# Side-chain swaps in a nanobody against GlpE

The target was the thiosulfate sulfurtransferase GlpE from the Terrabacteria group.

Target sequence: MKTISTTELETLLNADDSLNLIDVRETDEYAGGHIKQAKNVPLSEFGAKVDELDRSKPIHVICAAGGRSMNAAAYLDSLGFDVVNVDGGMMSWTGETV

Starting nanobody, numbered sequentially along the chain: QLQLVESGGGLVQAGGSMRLSCAASGTIGLYEMGWHRQAPGKQRELVAKIMFRLPTYDDSVKGRFTISRDNTKNTVYLQMNSLKVEDTAVYYCAARALDNTDAEYWGQGTQVTVSS

This is the structural model for those sequences.
């Protein structure tokens, strides 16, 4: 399973606004500020929502600090997704938020 | 602090079936839940674990044991079929937090004895 930094993520998002990116923080965390391109798929709902995820291209997973996203990424990897974990999470993110 | 209490163990004849239950004191939806066992003189070993809806089994029990969970009742189950004498052990319920803490909680265990 591949891991990238938030700096690398920002570079990818600048090159591809449609990057497959999910934020596994809970809804109140996401509402308090998130990367514009990220879909919120809270970890508490993750098992129920996995069938709705786009499998056609690599899926990038972010949370607050990296722990939750690592567990979500491991789950997706075991299901055959091409997965990228974003190390450091939103706590390390220095790009724009909405 | 999550507390786990196993039940359902006991004596069963080889070839028989038994269902273990693990009641948790709180919500389990954000935990990987599992069953481990320890036979006399052996190290504790993983039997089965379940992350969200995905079970993983030790090869020695695959096809015979089924782990399941009911998050609304905060309960995890282990259905054990086609039991063998080699399955005799103390069975422990375990929970691993899926957050940054990686906290682990363990039950006290329930004895399963399979007689020939």
């Amino acid at each position: 399973m591949k891991t990238i930094s938030t700096t690398e993520l920002e570079t990818l998002l600048n090159a591809d606004d449609s990057l497959n990116l999910i934020d596994v923080r809970e809804t109140d965390e996401y509402a308090g500020g998130h990367i514009k391109q990220a879909k919120n798929v809270p970890l508490s709902e993750f098992g129920a929502k996995v069938d709705e995820l786009d499998r056609s291209k690599p899926i990038h997973v972010i949370c607050a600090a990296g722990g939750r996203s690592m567990n979500a990424a491991a789950y997706l990897d075991s299901l055959g997704f091409d997965v990228v974990n974003v190390d450091g999470g939103m706590m390390s993110w220095t790009g724009e938020t909405v | 602090q999550l507390q786990l209490v196993e039940s359902g163990g006991g004596l069963v004849q080889a070839g028989g079936s038994m269902r273990l239950s693990c009641a948790a004191s709180g919500t389990i939806g954000l935990y990987e839940m599992g069953w481990h066992r320890q036979a006399p003189g052996k190290q504790r070993e993983l039997v089965a674990k379940i992350m969200f809806r995905l079970p993983t089994y030790d090869d020695s029990v695959k096809g015979r044991f089924t782990i399941s969970r009911d998050n609304t009742k905060n309960t995890v189950y282990l259905q054990m079929n086609s039991l063998k004498v080699e399955d005799t052990a103390v069975y422990y319920c375990a929970a691993r937090a899926l957050d940054n803490t990686d906290a682990e909680y363990w039950g006290q265990g329930t004895q399963v004895t399979v007689s020939s």

Every complex described here was computed, so the structures and binding outcomes are predictions rather than measurements.

1. The first swap was F52L in the binder's CDR2, where phenylalanine had rested against target residues L43, F46, G47 and Y75. Our model estimated that F52L greatly diminished binding, and the starting design remained the baseline. The variant could not be placed reliably on the target. Leucine is hydrophobic too, but it probably could not cover this patch as a broad, flat ring did.

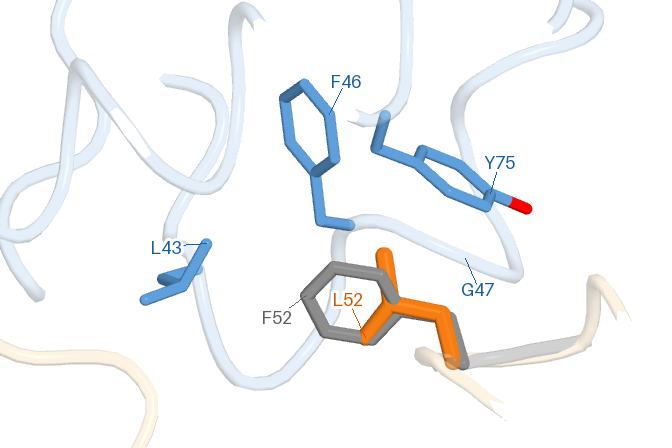
F52L near target L43, F46, G47 and Y75, with the old side chain gray, the new one orange and target residues blue. The close-ups each come from a single predicted structure, whose polar contacts are dashed; the text goes by what most predictions agree on, which may be fewer bonds.

2. The next round tried M51F, also in CDR2, replacing a methionine that lay against target Y75. Carrying M51F, the binder was predicted to bind worse than the baseline, and the swap was dropped. No dependable pose emerged. A rigid ring may have been too bulky for a space that flexible methionine could adapt to.

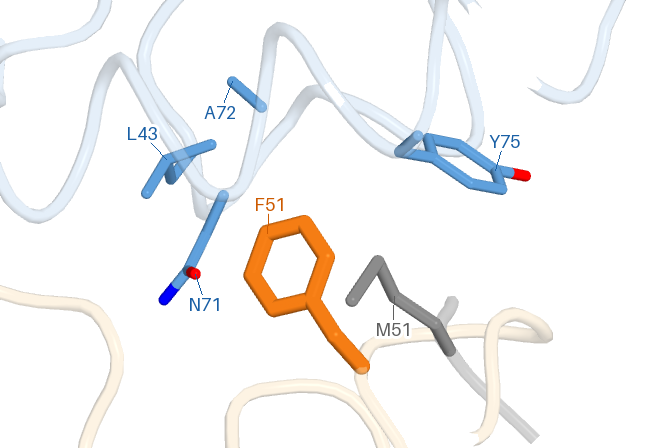
M51F with target L43, N71, A72 and Y75.

3. L54W put tryptophan in place of a CDR2 leucine that touched target Y75 and L79. The variant's modelled grip on the target loosened, so leucine stayed. Its contacts were uncertain, but the large indole plausibly did not fit beside the target helix.

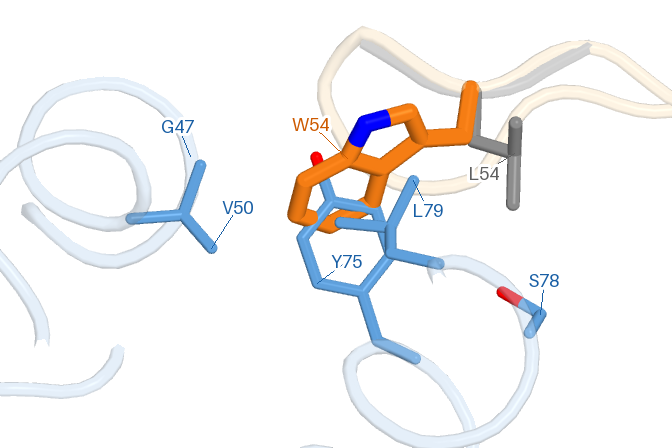
L54W with target G47, V50, Y75, S78 and L79.

4. This round combined R53L and L54I in CDR2 with L98M in CDR3. Binder R53 had touched target G47, L54 had met target Y75 and L79, and L98 had leaned on target N71 while hydrogen-bonding to it through the backbone. The combination was predicted to be affinity-reducing and was discarded. With three simultaneous changes and no trustworthy pose, the loss could not be assigned to any one swap.

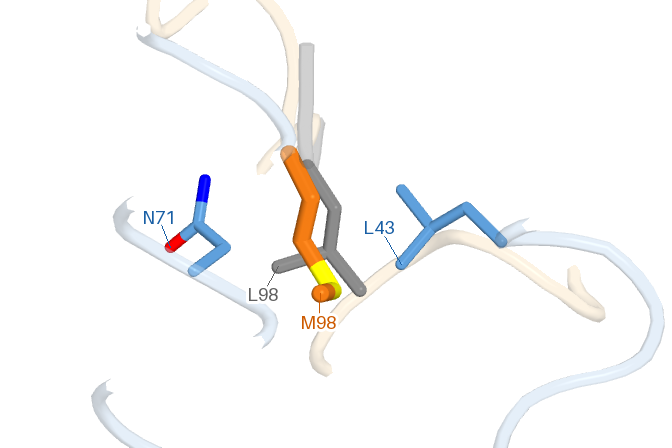
L98M, one of the round's swaps, with target L43 and N71.

5. N100D changed a CDR3 asparagine that hydrogen-bonded to the backbone of target G67. Our model estimated that the swap boosted binding, and it entered the baseline. Aspartate made the same hydrogen bond, so the contacts did not explain the gain. A negative charge might have suited nearby target R68, although no salt bridge appeared in this complex.

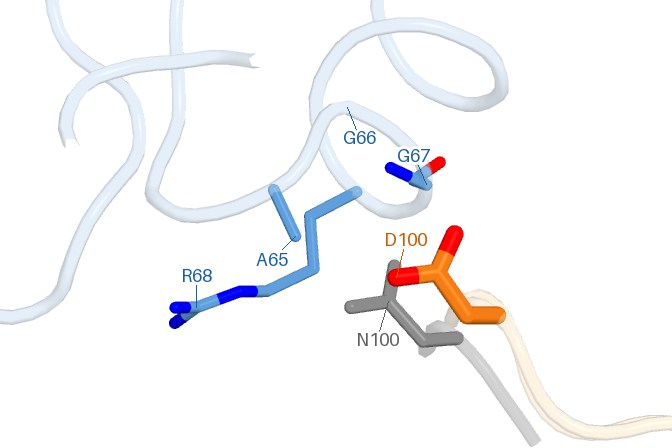
N100D with target A65, G66, G67 and R68.

6. L54G removed the CDR2 side chain that, in the new baseline, sat against target Y75. With glycine there, the binder was expected to bind far worse, and leucine was retained. The model found no convincing placement. Glycine offers no side chain to bury against tyrosine and also makes a loop more flexible, and either effect could have contributed.

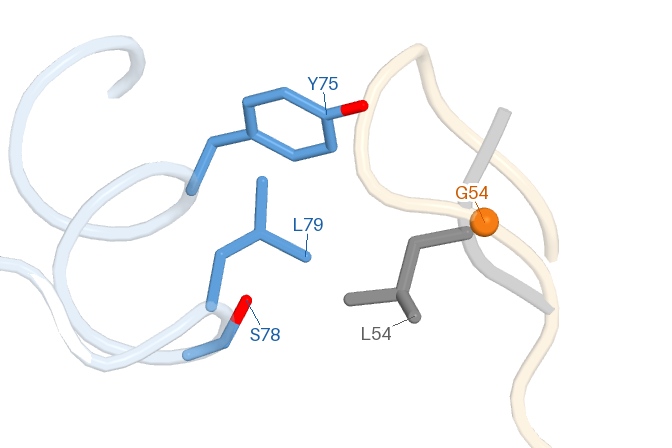
L54G with target Y75, S78 and L79.

7. R53H replaced the CDR2 arginine lying over target G47. The predicted grip neither tightened nor loosened, and the baseline kept arginine. Histidine preserved the G47 contact and added a hydrogen bond to target Y75. Polar groups must give up water to bond with each other, which may be why the extra bond brought no clear benefit.

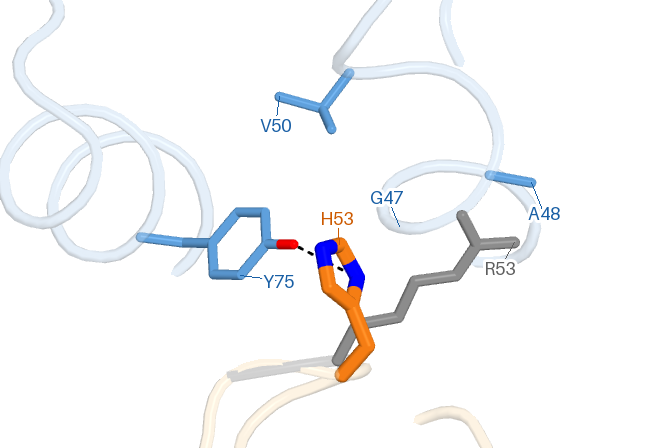
R53H with target G47, A48, V50 and Y75.

8. L98I moved the branch point of the CDR3 leucine that touched target N71 and formed a backbone hydrogen bond with it. The prediction classed L98I as affinity-reducing, and it was not kept. Both N71 interactions survived, and binder D100 gained a salt bridge to target R68 and a hydrogen bond to its backbone. However, binder L30 lost contact with target S44, and binder R53 with target G47. Branching nearer the backbone may have shifted the binder, helping one loop at the expense of the others.

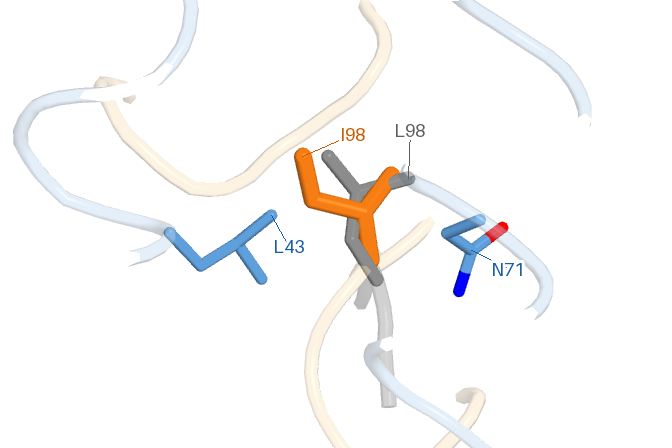
L98I with target L43 and N71.

9. D100Q put a longer, neutral side chain where the CDR3 aspartate had bonded to the backbone of target G67. Our model estimated that binding was essentially unchanged, and aspartate stayed. Glutamine lost the hydrogen bond and only grazed target A65, G66 and G67. This suggested that neither the bond nor the negative charge was essential, and it cautioned against a purely electrostatic reading of round 5.

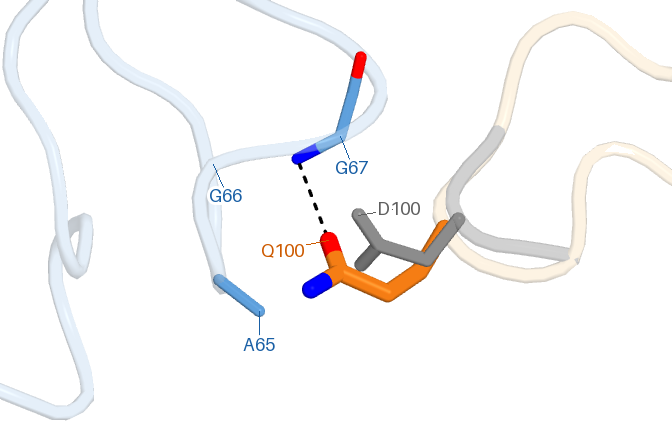
D100Q with target A65, G66 and G67.

10. F52I returned to the CDR2 ring that covered target L43, F46, G47 and Y75. Carrying isoleucine, the binder was predicted to bind far worse than the baseline, and the swap was rejected. As with leucine, no reliable complex resulted. Hydrophobicity alone seemed insufficient here without the size and flatness of the ring.

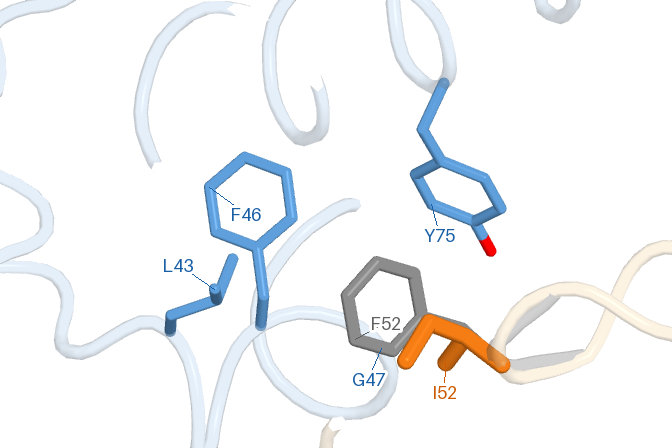
F52I with target L43, F46, G47 and Y75.

11. L30A shortened a CDR1 leucine that pressed against target L43 and S44. The computed grip tightened greatly, and L30A joined N100D in the baseline. Alanine touched only L43. Elsewhere, binder D99 came to rest on target R68, while binder R96 lost its hydrogen bond to target N71. Leucine had probably crowded this target loop, and trimming it may have let the whole binder settle better.

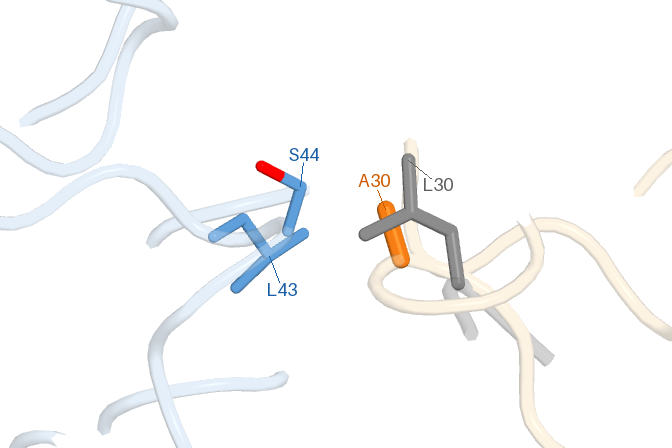
L30A with target L43 and S44.

12. G29L added a side chain to the neighbouring CDR1 glycine, which had only brushed target L43 and S44. The swap was predicted to be affinity-reducing, so glycine remained. Leucine made contact with S44, but binder R53 came away from target G47. Added bulk in CDR1 may have disturbed the seating of CDR2, or the loop may have needed glycine's backbone freedom.

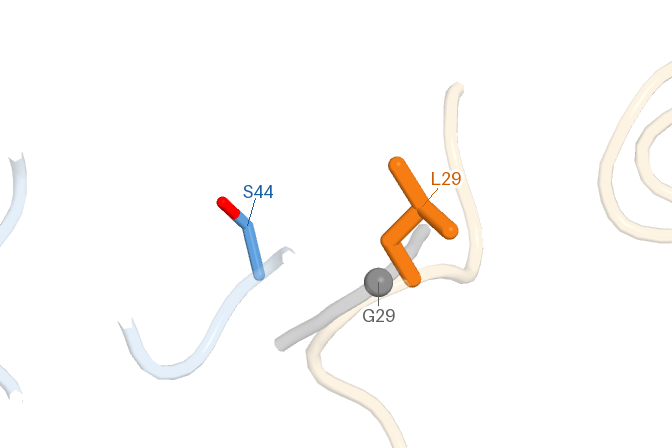
G29L with target S44.

13. L98F enlarged the CDR3 leucine resting on target N71. Our model estimated that this sharply diminished binding, and the baseline stood. The pose was too uncertain for contacts to be read. Together with the isoleucine result, the loss suggested that this spot on the helix suited leucine's particular shape, rather than any hydrophobic group.

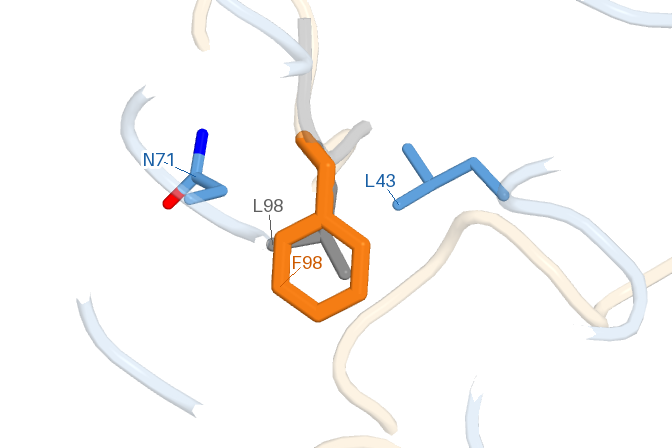
L98F with target L43 and N71.

14. L54F introduced a ring where the CDR2 leucine met target Y75. The resulting binder was expected to bind far worse than the baseline and was set aside. Although larger, phenylalanine scarcely reached Y75. Since tryptophan and glycine had also fared poorly, the position appeared to need a medium-sized side chain that could sit snugly against the tyrosine.

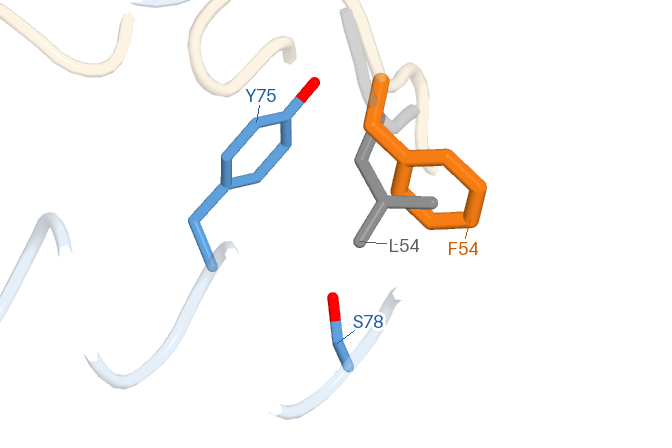
L54F with target Y75 and S78.

15. F52N placed a small polar amide where the CDR2 phenylalanine contacted target L43, F46, G47 and Y75. The modelled grip loosened greatly, and phenylalanine was kept. No credible binding arrangement was found. Asparagine probably left much of this nonpolar patch uncovered while being costly to remove from water.

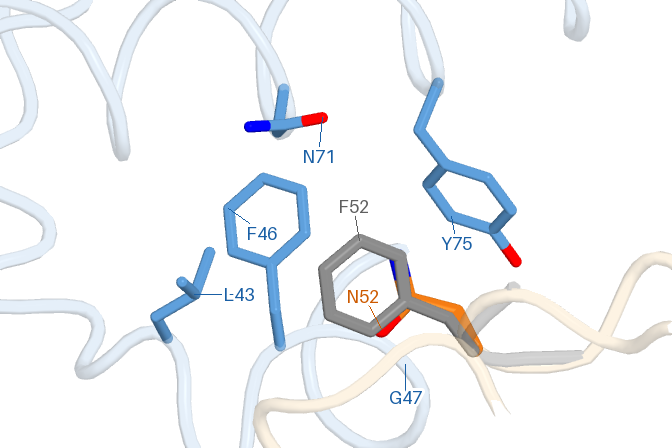
F52N with target L43, F46, G47, N71 and Y75.

16. This round combined A30S in CDR1 with M51L and R53T in CDR2. Binder A30 had touched target L43, M51 had met target N71 and Y75, and R53 had lain against target G47 and bonded to its backbone. The set was predicted to be affinity-enhancing, and all three swaps entered the baseline. Serine hydrogen-bonded to the backbone of target S44, leucine kept the Y75 contact, and threonine touched G47 while hydrogen-bonding to Y75. Binder F52 lost its contact with G47. Small hydroxyl-bearing side chains may have suited the polar groups bordering the hydrophobic patch, but no swap was tested alone, so none could take the credit.

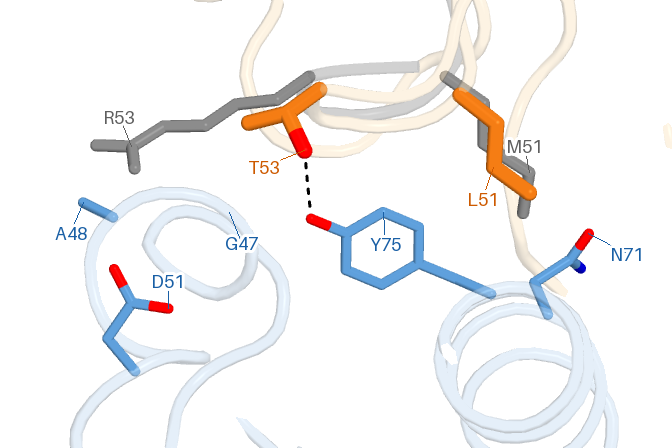
R53T and M51L with target G47, A48, D51, N71 and Y75.

17. D99E lengthened the CDR3 aspartate that lay against target R68 by one methylene group. Our model estimated that binding fell steeply, and aspartate was retained. Glutamate carried the same charge and still touched R68, so the contacts did not account for the loss. The shorter side chain may have better supported the shape of the loop.

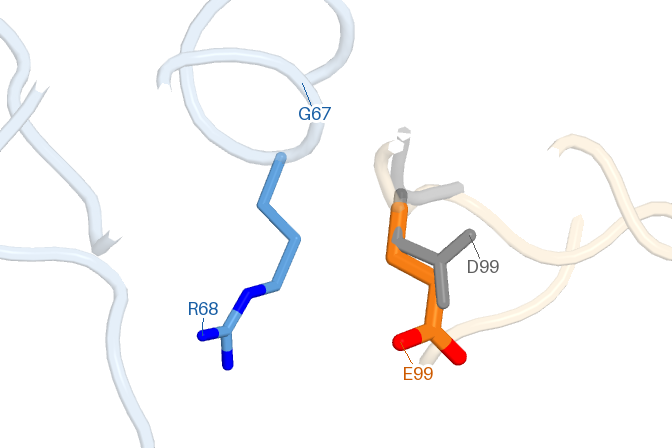
D99E with target G67 and R68.

18. F52M and L54W in CDR2 were tried together with D100Y in CDR3. Binder F52 had covered target L43, F46 and Y75, L54 had touched that same tyrosine, and D100 had bonded to the backbone of target G67. Carrying all three, the binder was predicted to bind far worse than the baseline, and none was adopted. Its placement was unresolved. The loss agreed with earlier results at binder positions 52 and 54, but the individual effects could not be separated.

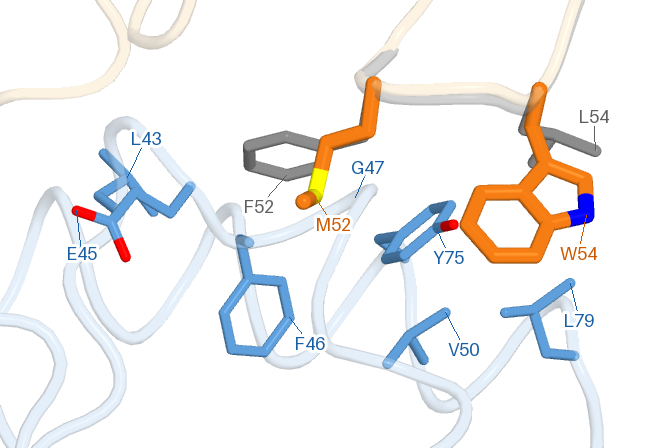
F52M and L54W with target L43, F46, G47, Y75 and L79.

The best design overall came from round 16. It differed from the start by L30S, M51L, R53T and N100D, had a confidently modelled interface, and was predicted to bind far better.

Final sequence: QLQLVESGGGLVQAGGSMRLSCAASGTIGSYEMGWHRQAPGKQRELVAKILFTLPTYDDSVKGRFTISRDNTKNTVYLQMNSLKVEDTAVYYCAARALDDTDAEYWGQGTQVTVSS

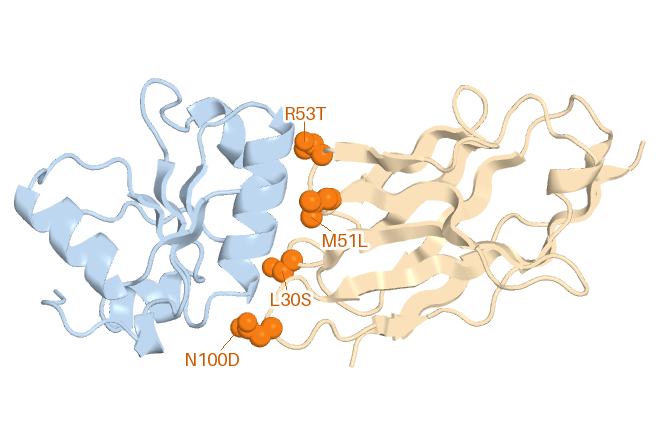
The whole final complex, with the target pale blue, the binder pale orange and the side chains that differ from the start as orange spheres.

Against this target, the predictions favored a hydrophobic CDR2 surface fitted around target Y75. Binder position 52 called for phenylalanine, spanning target L43, F46 and Y75, and position 54 for leucine. Binder position 51 accommodated methionine or, in the best combination, leucine. Position 53 was more permissive, accepting polar side chains that lay over target G47. In CDR1, the predictions favored small residues facing target L43 and S44: glycine at 29, and alanine or serine at 30.

In CDR3, the preferred arrangement placed binder L98 on target N71 and binder D99 on target R68, with aspartate or glutamine at 100 near target G67. Binder R96 also hydrogen-bonded to target N71 in the final complex, but it was never varied. The changes to avoid, according to the predictions, were removing the ring at 52, adding rings at 51, 54 or 98, stripping 54 down to glycine, and putting bulk at 29 or 30. Even the conservative swaps L98I and D99E lowered predicted affinity while keeping their own contacts intact.